A tyrosine sits on one of the target's helices, close to a short strand near the start of the chain, with greasy and charged side chains for neighbors. The target is a type II toxin-antitoxin system RelE/ParE family toxin from Bacillota, possibly just one domain of it, and the binder is a nanobody.

Target sequence: MKYDIILSEEAHSDVDSVLHYIVNVLKNPTAAKNLLDKIEKVYTDIANNPFMYAYCNNSRLQNDEYRKVVINHYVLIYRVDEAKNTVFVVRLFYGRQNYIALI

Starting nanobody: QVQLVESGGGLVQAGGSLRLSCTASGYGFRLYIMAWYRQAPGKERELVAAIDVLGETKYADSVKGRFTISRDNTKNTVSLQMDSLKPEDTAVYYCNAKLWLGSVSNGREFWGQGTQVTVSS

Co-folded model of the target and the binder:
């Protein structure tokens, strides 16, 4: 059964910021397109099987059932609400960021 | 959560021009694929033009070369410049916003109320 995917306001802003940086600072619209395609594929996979990716390794985030997916140099954080058949995408972080403190 | 308001429709003679505008309220406009659809009486709604989050456009064959879609992410607007209008362009035109992930999220597509365009001979 396919899950609905909802982006938090923060996740929306995270994706927008990353695309802005790649397109406008790095001047690389091809890389921006490729990243969007990879993110879309991850969302398709999660919508079809939201449990396929592991919980975050941090004990607090794992207890709150946050899961993570690595996409290039970025980490996408999400959680599943089975009762509402919904995946909430919480944030997209650059991979070496200390995102534990930011969630 | 996103509301779309169209403007710019009206009556115009064949060969004339109109510019449709659609303003989005809410946040996150930049991550929506914006499109114009149209529906003539007795016909199915059809895609006219779309512009993606990176600004790349596509057009229905029937309007290619005559219509131009553009977006302004600072004003949360998408526009459709319609030149060389023909009577067969007569329809209700609808603004559409679809989150760039629309293939996996049905709850992230929004429609405007529509604006009538009438092209007389």
């Amino acid at each position: 059964m396919k899950y609905d995917i909802i982006l938090s306001e923060e996740a929306h802003s995270d994706v927008d910021s990353v695309l802005h940086y790649i397109v406008n600072v790095l001047k690389n619209p091809t890389a921006a397109k490729n990243l969007l395609d990879k993110i879309e594929k991850v969302y398709t996979d999660i919508a079809n099987n939201p449990f396929m990716y592991a919980y975050c390794n941090n004990s607090r985030l794992q207890n709150d059932e946050y899961r993570k997916v690595v996409i290039n140099h970025y980490v996408l954080i999400y959680r599943v609400d089975e009762a509402k058949n919904t995946v909430f995408v919480v944030r997209l972080f650059y991979g070496r960021q200390n995102y534990i403190a930011l969630i | 959560q996103v509301q779309l308001v169209e403007s710019g429709g009206g009556l115009v003679q064949a060969g004339g021009s109109l510019r449709l505008s659609c303003t989005a309220s809410g946040y996150g406009f930049r991550l929506y694929i914006m499109a114009w659809y149209r529906q003539a009486p007795g016909k199915e709604r059809e895609l006219v033009a779309a512009i993606d989050v990176l600004g790349e456009t596509k057009y229905a064959d029937s309007v290619k070369g005559r219509f131009t879609i553009s977006r302004d992410n600072t004003k949360n607007t998408v526009s459709l410049q319609m030149d060389s209008l023909k009577p067969e362009d007569t329809a209700v035109y609808y603004c559409n916003a679809k989150l760039w992930l629309g293939s996996v999220s049905n709850g992230r597509e929004f429609w405007g109320q529509g604006t009538q365009v009438t092209v007389s001979s």

Numbering runs sequentially along each chain, without an antibody scheme. The structures and binding effects here are all model predictions, so experiments might tell a different story. Each mutant is built on and compared with the reference, the best design so far.

We begin with L to E at position 31, in CDR1, and R to M at position 108, in CDR3. L31 packs against the target's H12 and V15, while R108 only grazes its I5 and I6. The binder bearing both mutations is predicted to stick worse than the reference. It has no reliable pose. Putting a charge against V15 may be costly, but the two effects can't be separated.

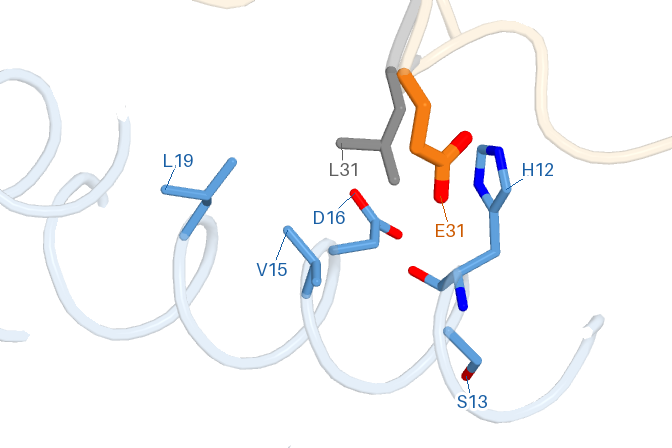
L31E laid onto the reference's pose near the target's H12, V15 and D16, with the old side chain gray, the new one orange and target residues blue. Dashes in these pictures mark polar contacts in a single prediction; the description keeps to bonds found in a majority of the models.

Next is V to S at position 104, where the CDR3 valine touches the target's I5, Y43 and T44. Versus the reference, this mutant is predicted to bind equally well. The serine makes no lasting contact, so the valine's packing seems to count for little in this pose.

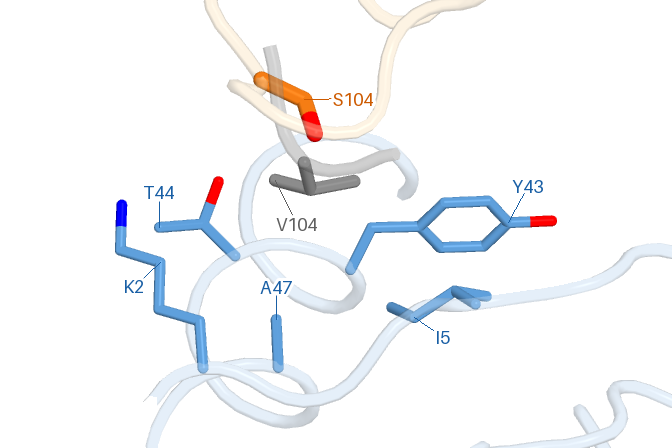
V104S with the target's I5, Y43 and T44.

Now L to K at position 31 replaces the leucine lying against the target's H12 and V15. The computed binding verdict is unfavorable, and the pose is uncertain. Mutants with either charge here have now lost ground, suggesting that this patch of helix prefers a nonpolar partner.

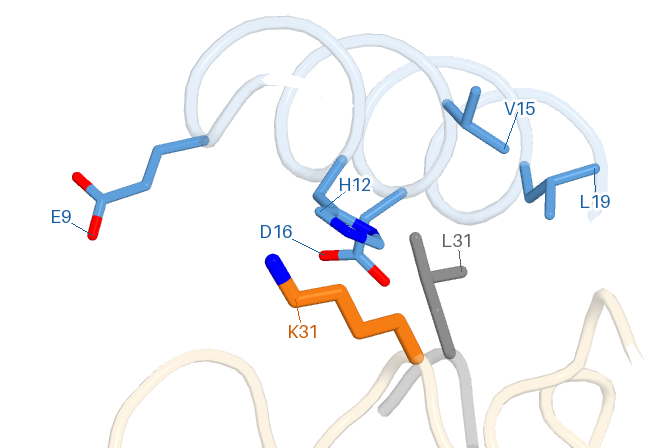
L31K with the target's H12, V15 and D16.

S to A at position 103 comes with V to F at position 104. S103 hydrogen-bonds to the target's K2 and E40, and V104 contacts its I5, Y43 and T44. In this mutant, the binder's modelled hold is about unchanged. The alanine has no steady partner, while F104 packs against the target's I5 and T44 and pairs backbones with I5, perhaps offsetting the loss.

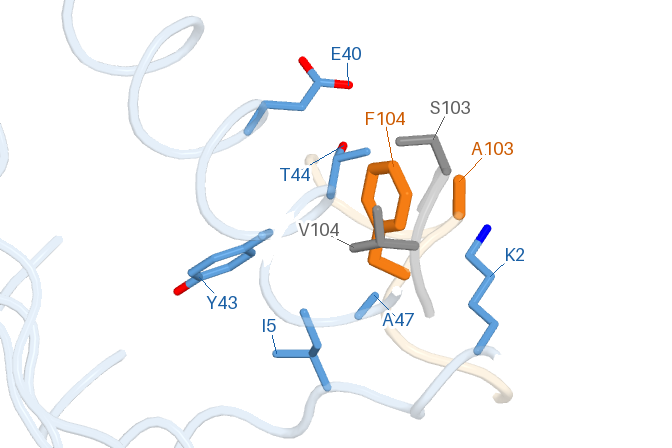
S103A and V104F with the target's K2, I5, E40 and T44.

L to H at position 101 changes a CDR3 residue that rests on the target's L7, E40 and Y43. For this mutant, we'd expect far stronger binding, and it becomes the reference. The pose shifts, bringing H101 against the target's L36, I39 and Y43. The backbones of binder residues G102 and S103 now hydrogen-bond to the target's E40, and S103 meets Y43, although L54 and W100 give up some packing. The gain probably comes from this reseating of the loop, with a polar ring suiting the acidic neighborhood.

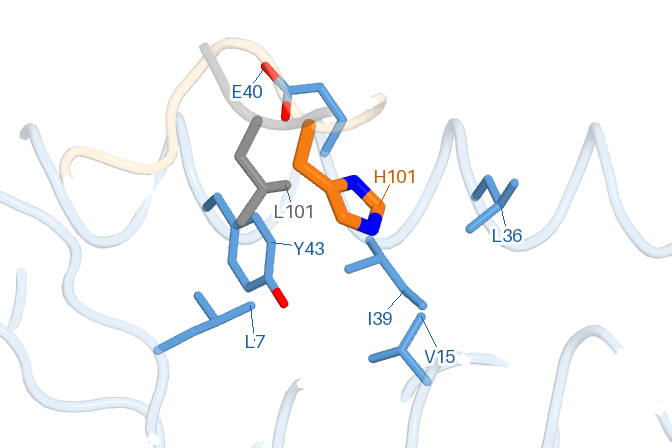
L101H with the target's L36, I39, E40 and Y43.

Then comes S to L at position 105. This serine hydrogen-bonds to the target's D4 and pairs with the backbone of I5, along the strand. The binder bearing leucine is predicted to stick far worse, and no convincing pose emerges. A greasy side chain cannot supply the hydroxyl's hydrogen bonds, which may unsettle the pairing.

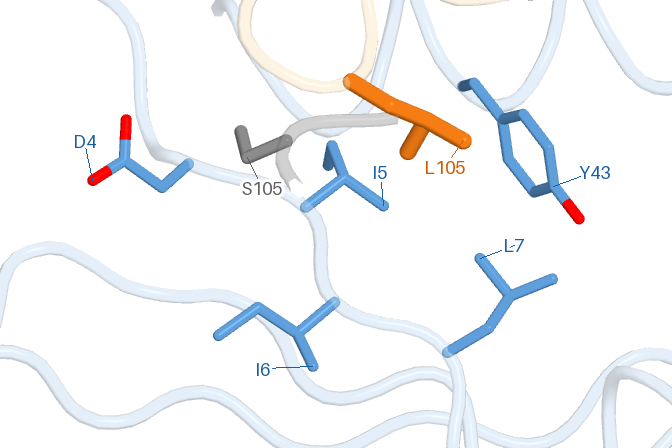
S105L with the target's D4, I5 and I6.

V to P at position 104 alters a valine that now lies against the target's L7 and Y43. Versus the reference, predicted binding is far worse, without a dependable pose. Serine and phenylalanine were tolerated in the earlier pose, so proline's backbone may be the problem: it is rigid and lacks an amide hydrogen, right beside the strand pairing.

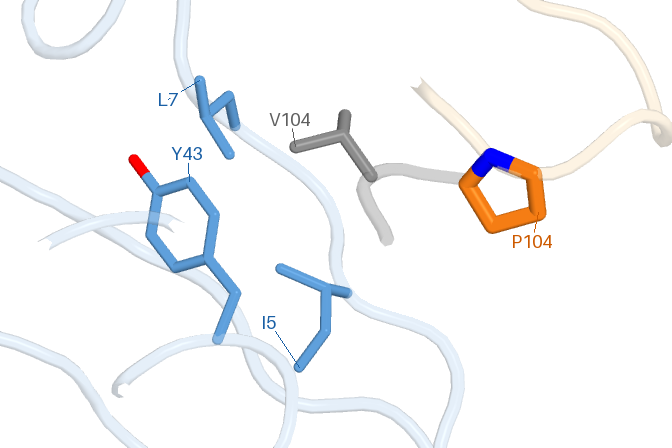
V104P laid onto the reference's pose, with the target's I5, L7 and Y43.

S to A at position 103 returns, this time alone. The serine now hydrogen-bonds to the target's E40 and T44 and touches Y43. Looking at this mutation, the predicted verdict is unfavorable. Alanine keeps the Y43 contact but loses the hydrogen bonds, and new packing of the binder's W100 and H101 against E40 apparently doesn't compensate. Its earlier neutral showing came in another pose and alongside F104.

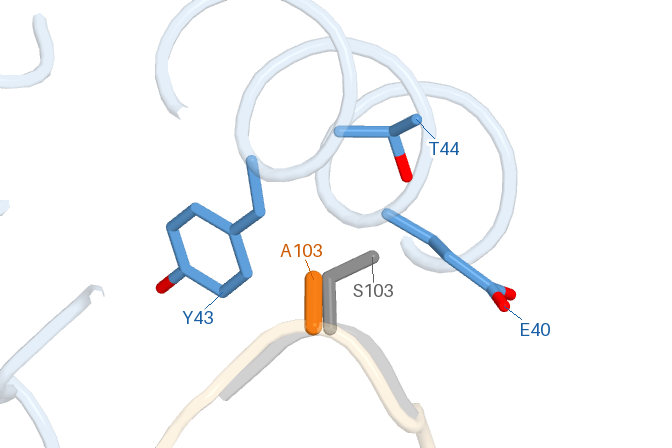
S103A with the target's E40, Y43 and T44.

G to R at position 28 is paired with L to I at position 54. G28, in CDR1, has no regular contact, and L54, in CDR2, touches the target's K33. The binder's computed hold is stronger, making this the new reference. R28 lies against the target's D16 and hydrogen-bonds to its backbone, while I54 reaches P29 as well as K33. The binder's H101 gains a hydrogen bond to E40, as G102 loses one and Y27 and L99 lose contacts. Either mutation could be responsible.

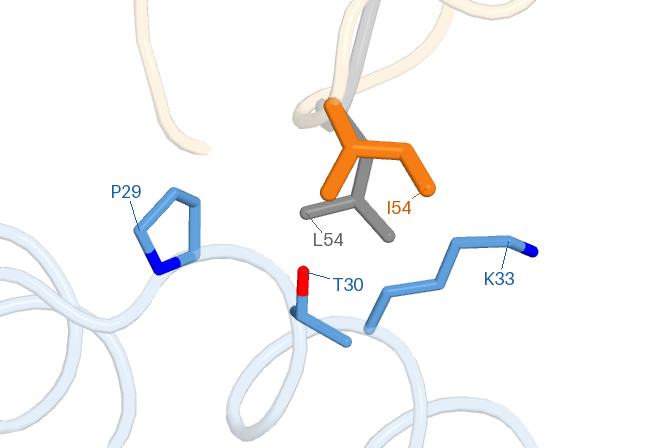
L54I with the target's P29 and K33, the old binder laid onto the new pose.

Back in CDR3, we have G to W at position 102 and V to A at position 104. G102 just brushes the target's E40, and V104 packs against its L7 and Y43. We'd expect far weaker binding from this mutant, which has no trustworthy pose. Tryptophan may crowd the loop, alanine may leave a gap, or both.

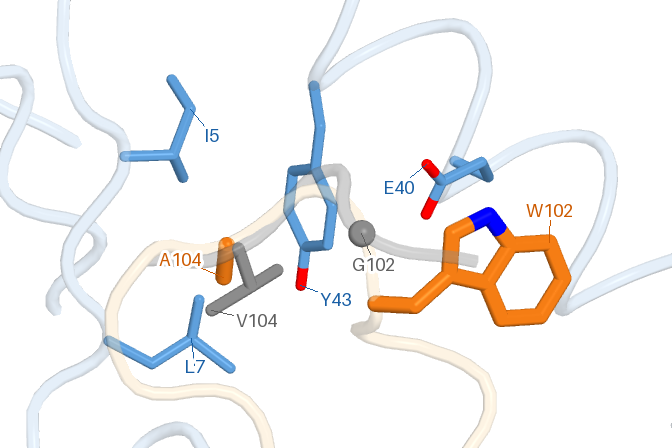
G102W and V104A with the target's L7, E40 and Y43.

R to H at position 28 arrives with G to K at position 107. R28 contacts the target's D16, while G107 skims its H12. The binder bearing this pair is predicted to stick far worse. H28 rests on the target's H20 instead, K107 finds no stable partner, and the binder's H101 loses its grip on E40. Removing a flexible glycine could distort CDR3, though neither mutation is tested alone.

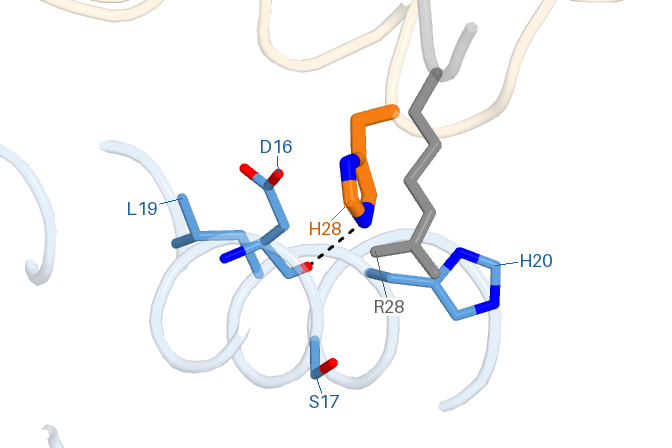
R28H with the target's D16 and H20.

N to V at position 106 replaces a residue that touches the target's I6 and hydrogen-bonds to L7's backbone and, through its own backbone, to H12. Versus the reference, the mutant is predicted to bind far worse. Its pose is unresolved. Valine has no side-chain amide, so it probably breaks a link tying CDR3 to the strand.

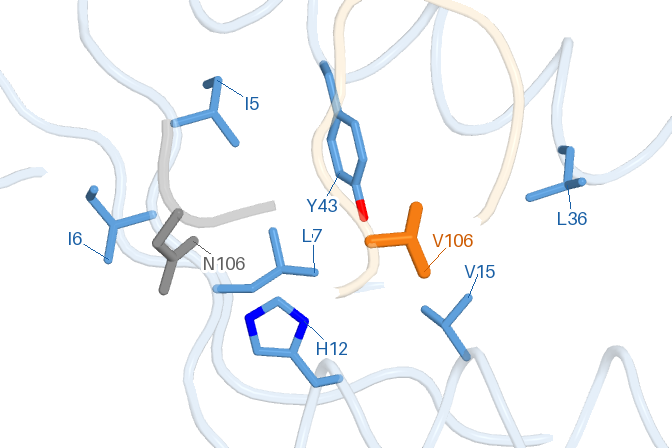
N106V laid onto the reference's pose, with the target's I6, L7 and H12.

Next come D to E at position 52 and R to E at position 108. D52 forms a salt bridge with the target's K33, and R108 now forms one with E9 while leaning on H12. The computed verdict is strongly unfavorable, with no reliable pose. Reversing the charge beside the target's E9 is the obvious suspect, but the longer acid at 52 could also fit poorly.

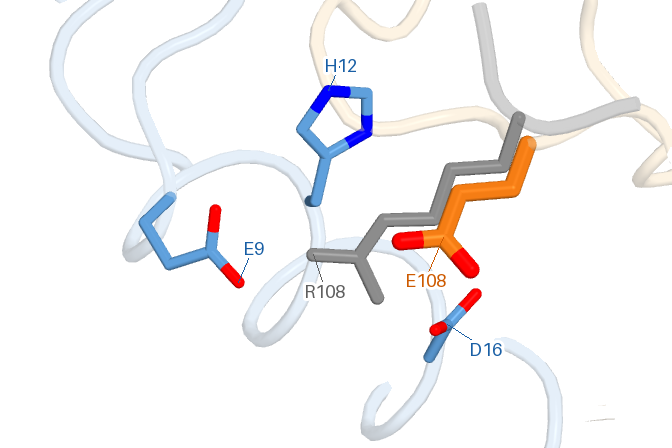
R108E laid onto the reference's pose, with the target's E9, H12 and D16.

S to N at position 105 changes the residue whose backbone pairs with the target's I5. In this mutant, the binder's predicted hold is far weaker. The pairing survives, and binder residues R28, L31 and V53 even add contacts, but H101 loses its hydrogen bond to the target's E40. That loss may matter, though the contacts don't fully explain so large a drop.

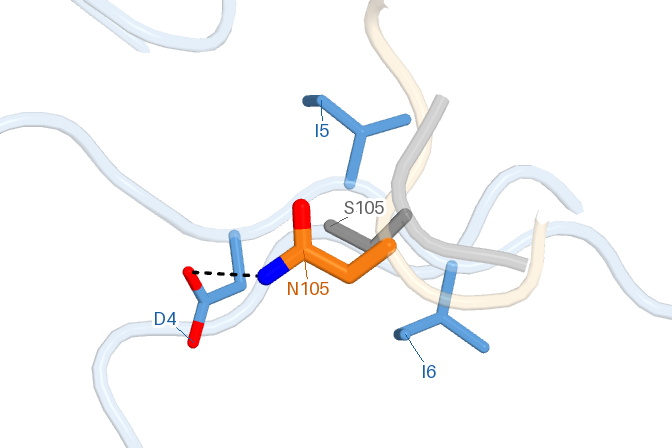
S105N with the target's D4, I5 and I6.

R to Y at position 28 is combined with N to G at position 106. R28 meets the target's D16, and N106 links its I6, L7 and H12. For this mutant, we'd expect far weaker binding. No clear pose is found. Losing the asparagine is a plausible cause, given the valine result, but the tyrosine may contribute.

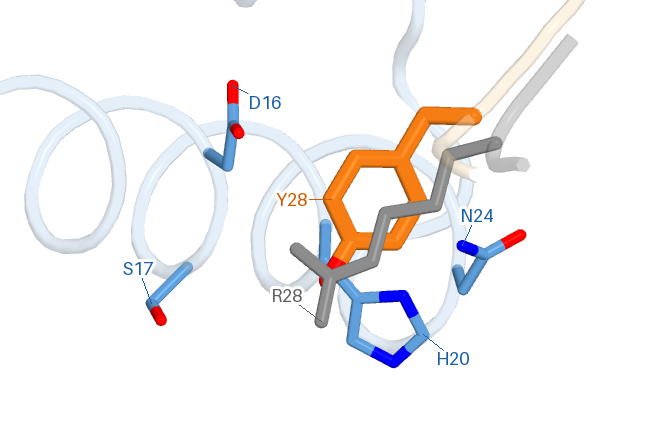
R28Y with the target's D16, H20 and N24.

Now take R to P at position 28 with I to L at position 54. R28 lies on the target's D16, and I54 on its P29 and K33. The binder bearing both is predicted to stick about as well as the reference. Proline makes no consistent contact and leucine keeps only K33. The lost contacts therefore look dispensable, leaving the earlier gain at these positions hard to explain.

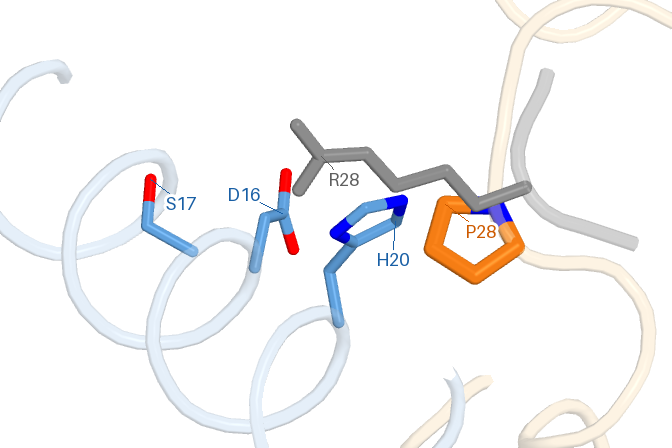
R28P with the target's D16, S17 and H20.

V to I at position 53 enlarges a CDR2 residue that touches the target's K33. Versus the reference, it is predicted to bind better, and it takes over that role. I53 reaches the target's A32 as well as K33, so the extra carbon likely fills a little space against the helix.

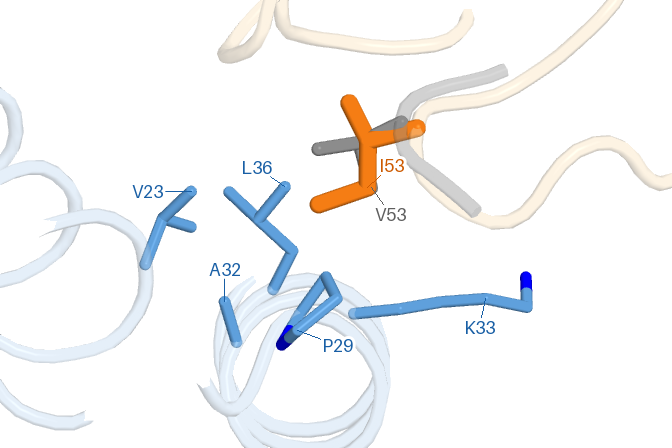
V53I with the target's A32, K33 and L36.

W to F at position 100 shrinks a CDR3 ring that spans the target's V15, L36, I39, E40 and Y43. Looking at this mutation, the modelled verdict is unfavorable. Phenylalanine keeps every contact except V15, and the binder's G102 regains its backbone hydrogen bond to E40. The larger ring is probably better at bridging the two helices.

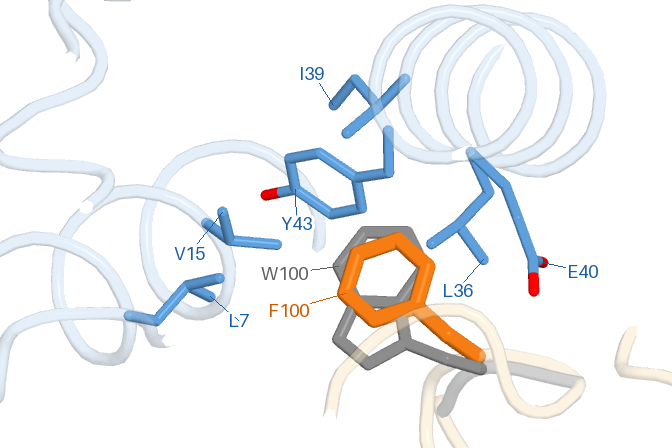
W100F with the target's V15, L36, I39 and Y43.

S to N at position 105 appears again, now alongside I53. Here the serine hydrogen-bonds to the target's D4 and pairs with I5. The binder's predicted hold is about unchanged, so the reference stays. Asparagine keeps both interactions, packs against D4 and adds a hydrogen bond to I5's backbone. The contrast with its earlier result suggests that its fit depends on the rest of the design.

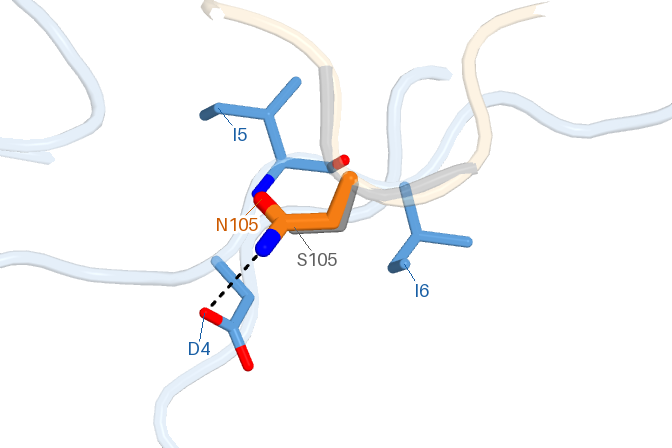
S105N with the target's D4, I5 and I6.

The best design overall carries G28R, V53I, L54I and L101H. It is predicted to bind far better than the starting nanobody, with moderate confidence in the interface.

Final nanobody: QVQLVESGGGLVQAGGSLRLSCTASGYRFRLYIMAWYRQAPGKERELVAAIDIIGETKYADSVKGRFTISRDNTKNTVSLQMDSLKPEDTAVYYCNAKLWHGSVSNGREFWGQGTQVTVSS

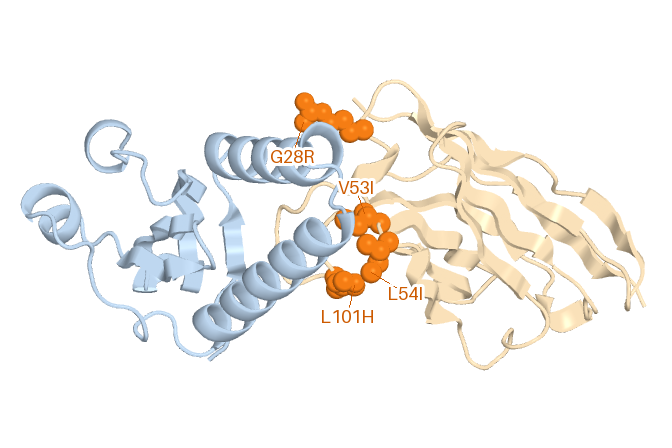
The whole final complex, with the target pale blue, the binder pale orange and side chains that differ from the start as orange spheres.

The predictions favor an interface led by CDR3. They prefer tryptophan at 100, reaching from the target's V15 to Y43, with histidine at 101 and serine at 103 hydrogen-bonding to its E40. Along the target's strand, they favor a small polar residue at 105, most dependably serine, and asparagine at 106.

Around that core, the predictions favor nonpolar side chains at 31 and 53, with isoleucine at 53 against the target's A32 and K33. The binder's D52 and R108 complement the target's K33 and its E9 and D16, though neither was changed alone. The needs of positions 28 and 54 remain unclear. The models discourage charge at 31, a smaller ring at 100, proline at 104 and greasy replacements at 105 or 106, and they give reason for caution about replacing the glycines at 102 and 107.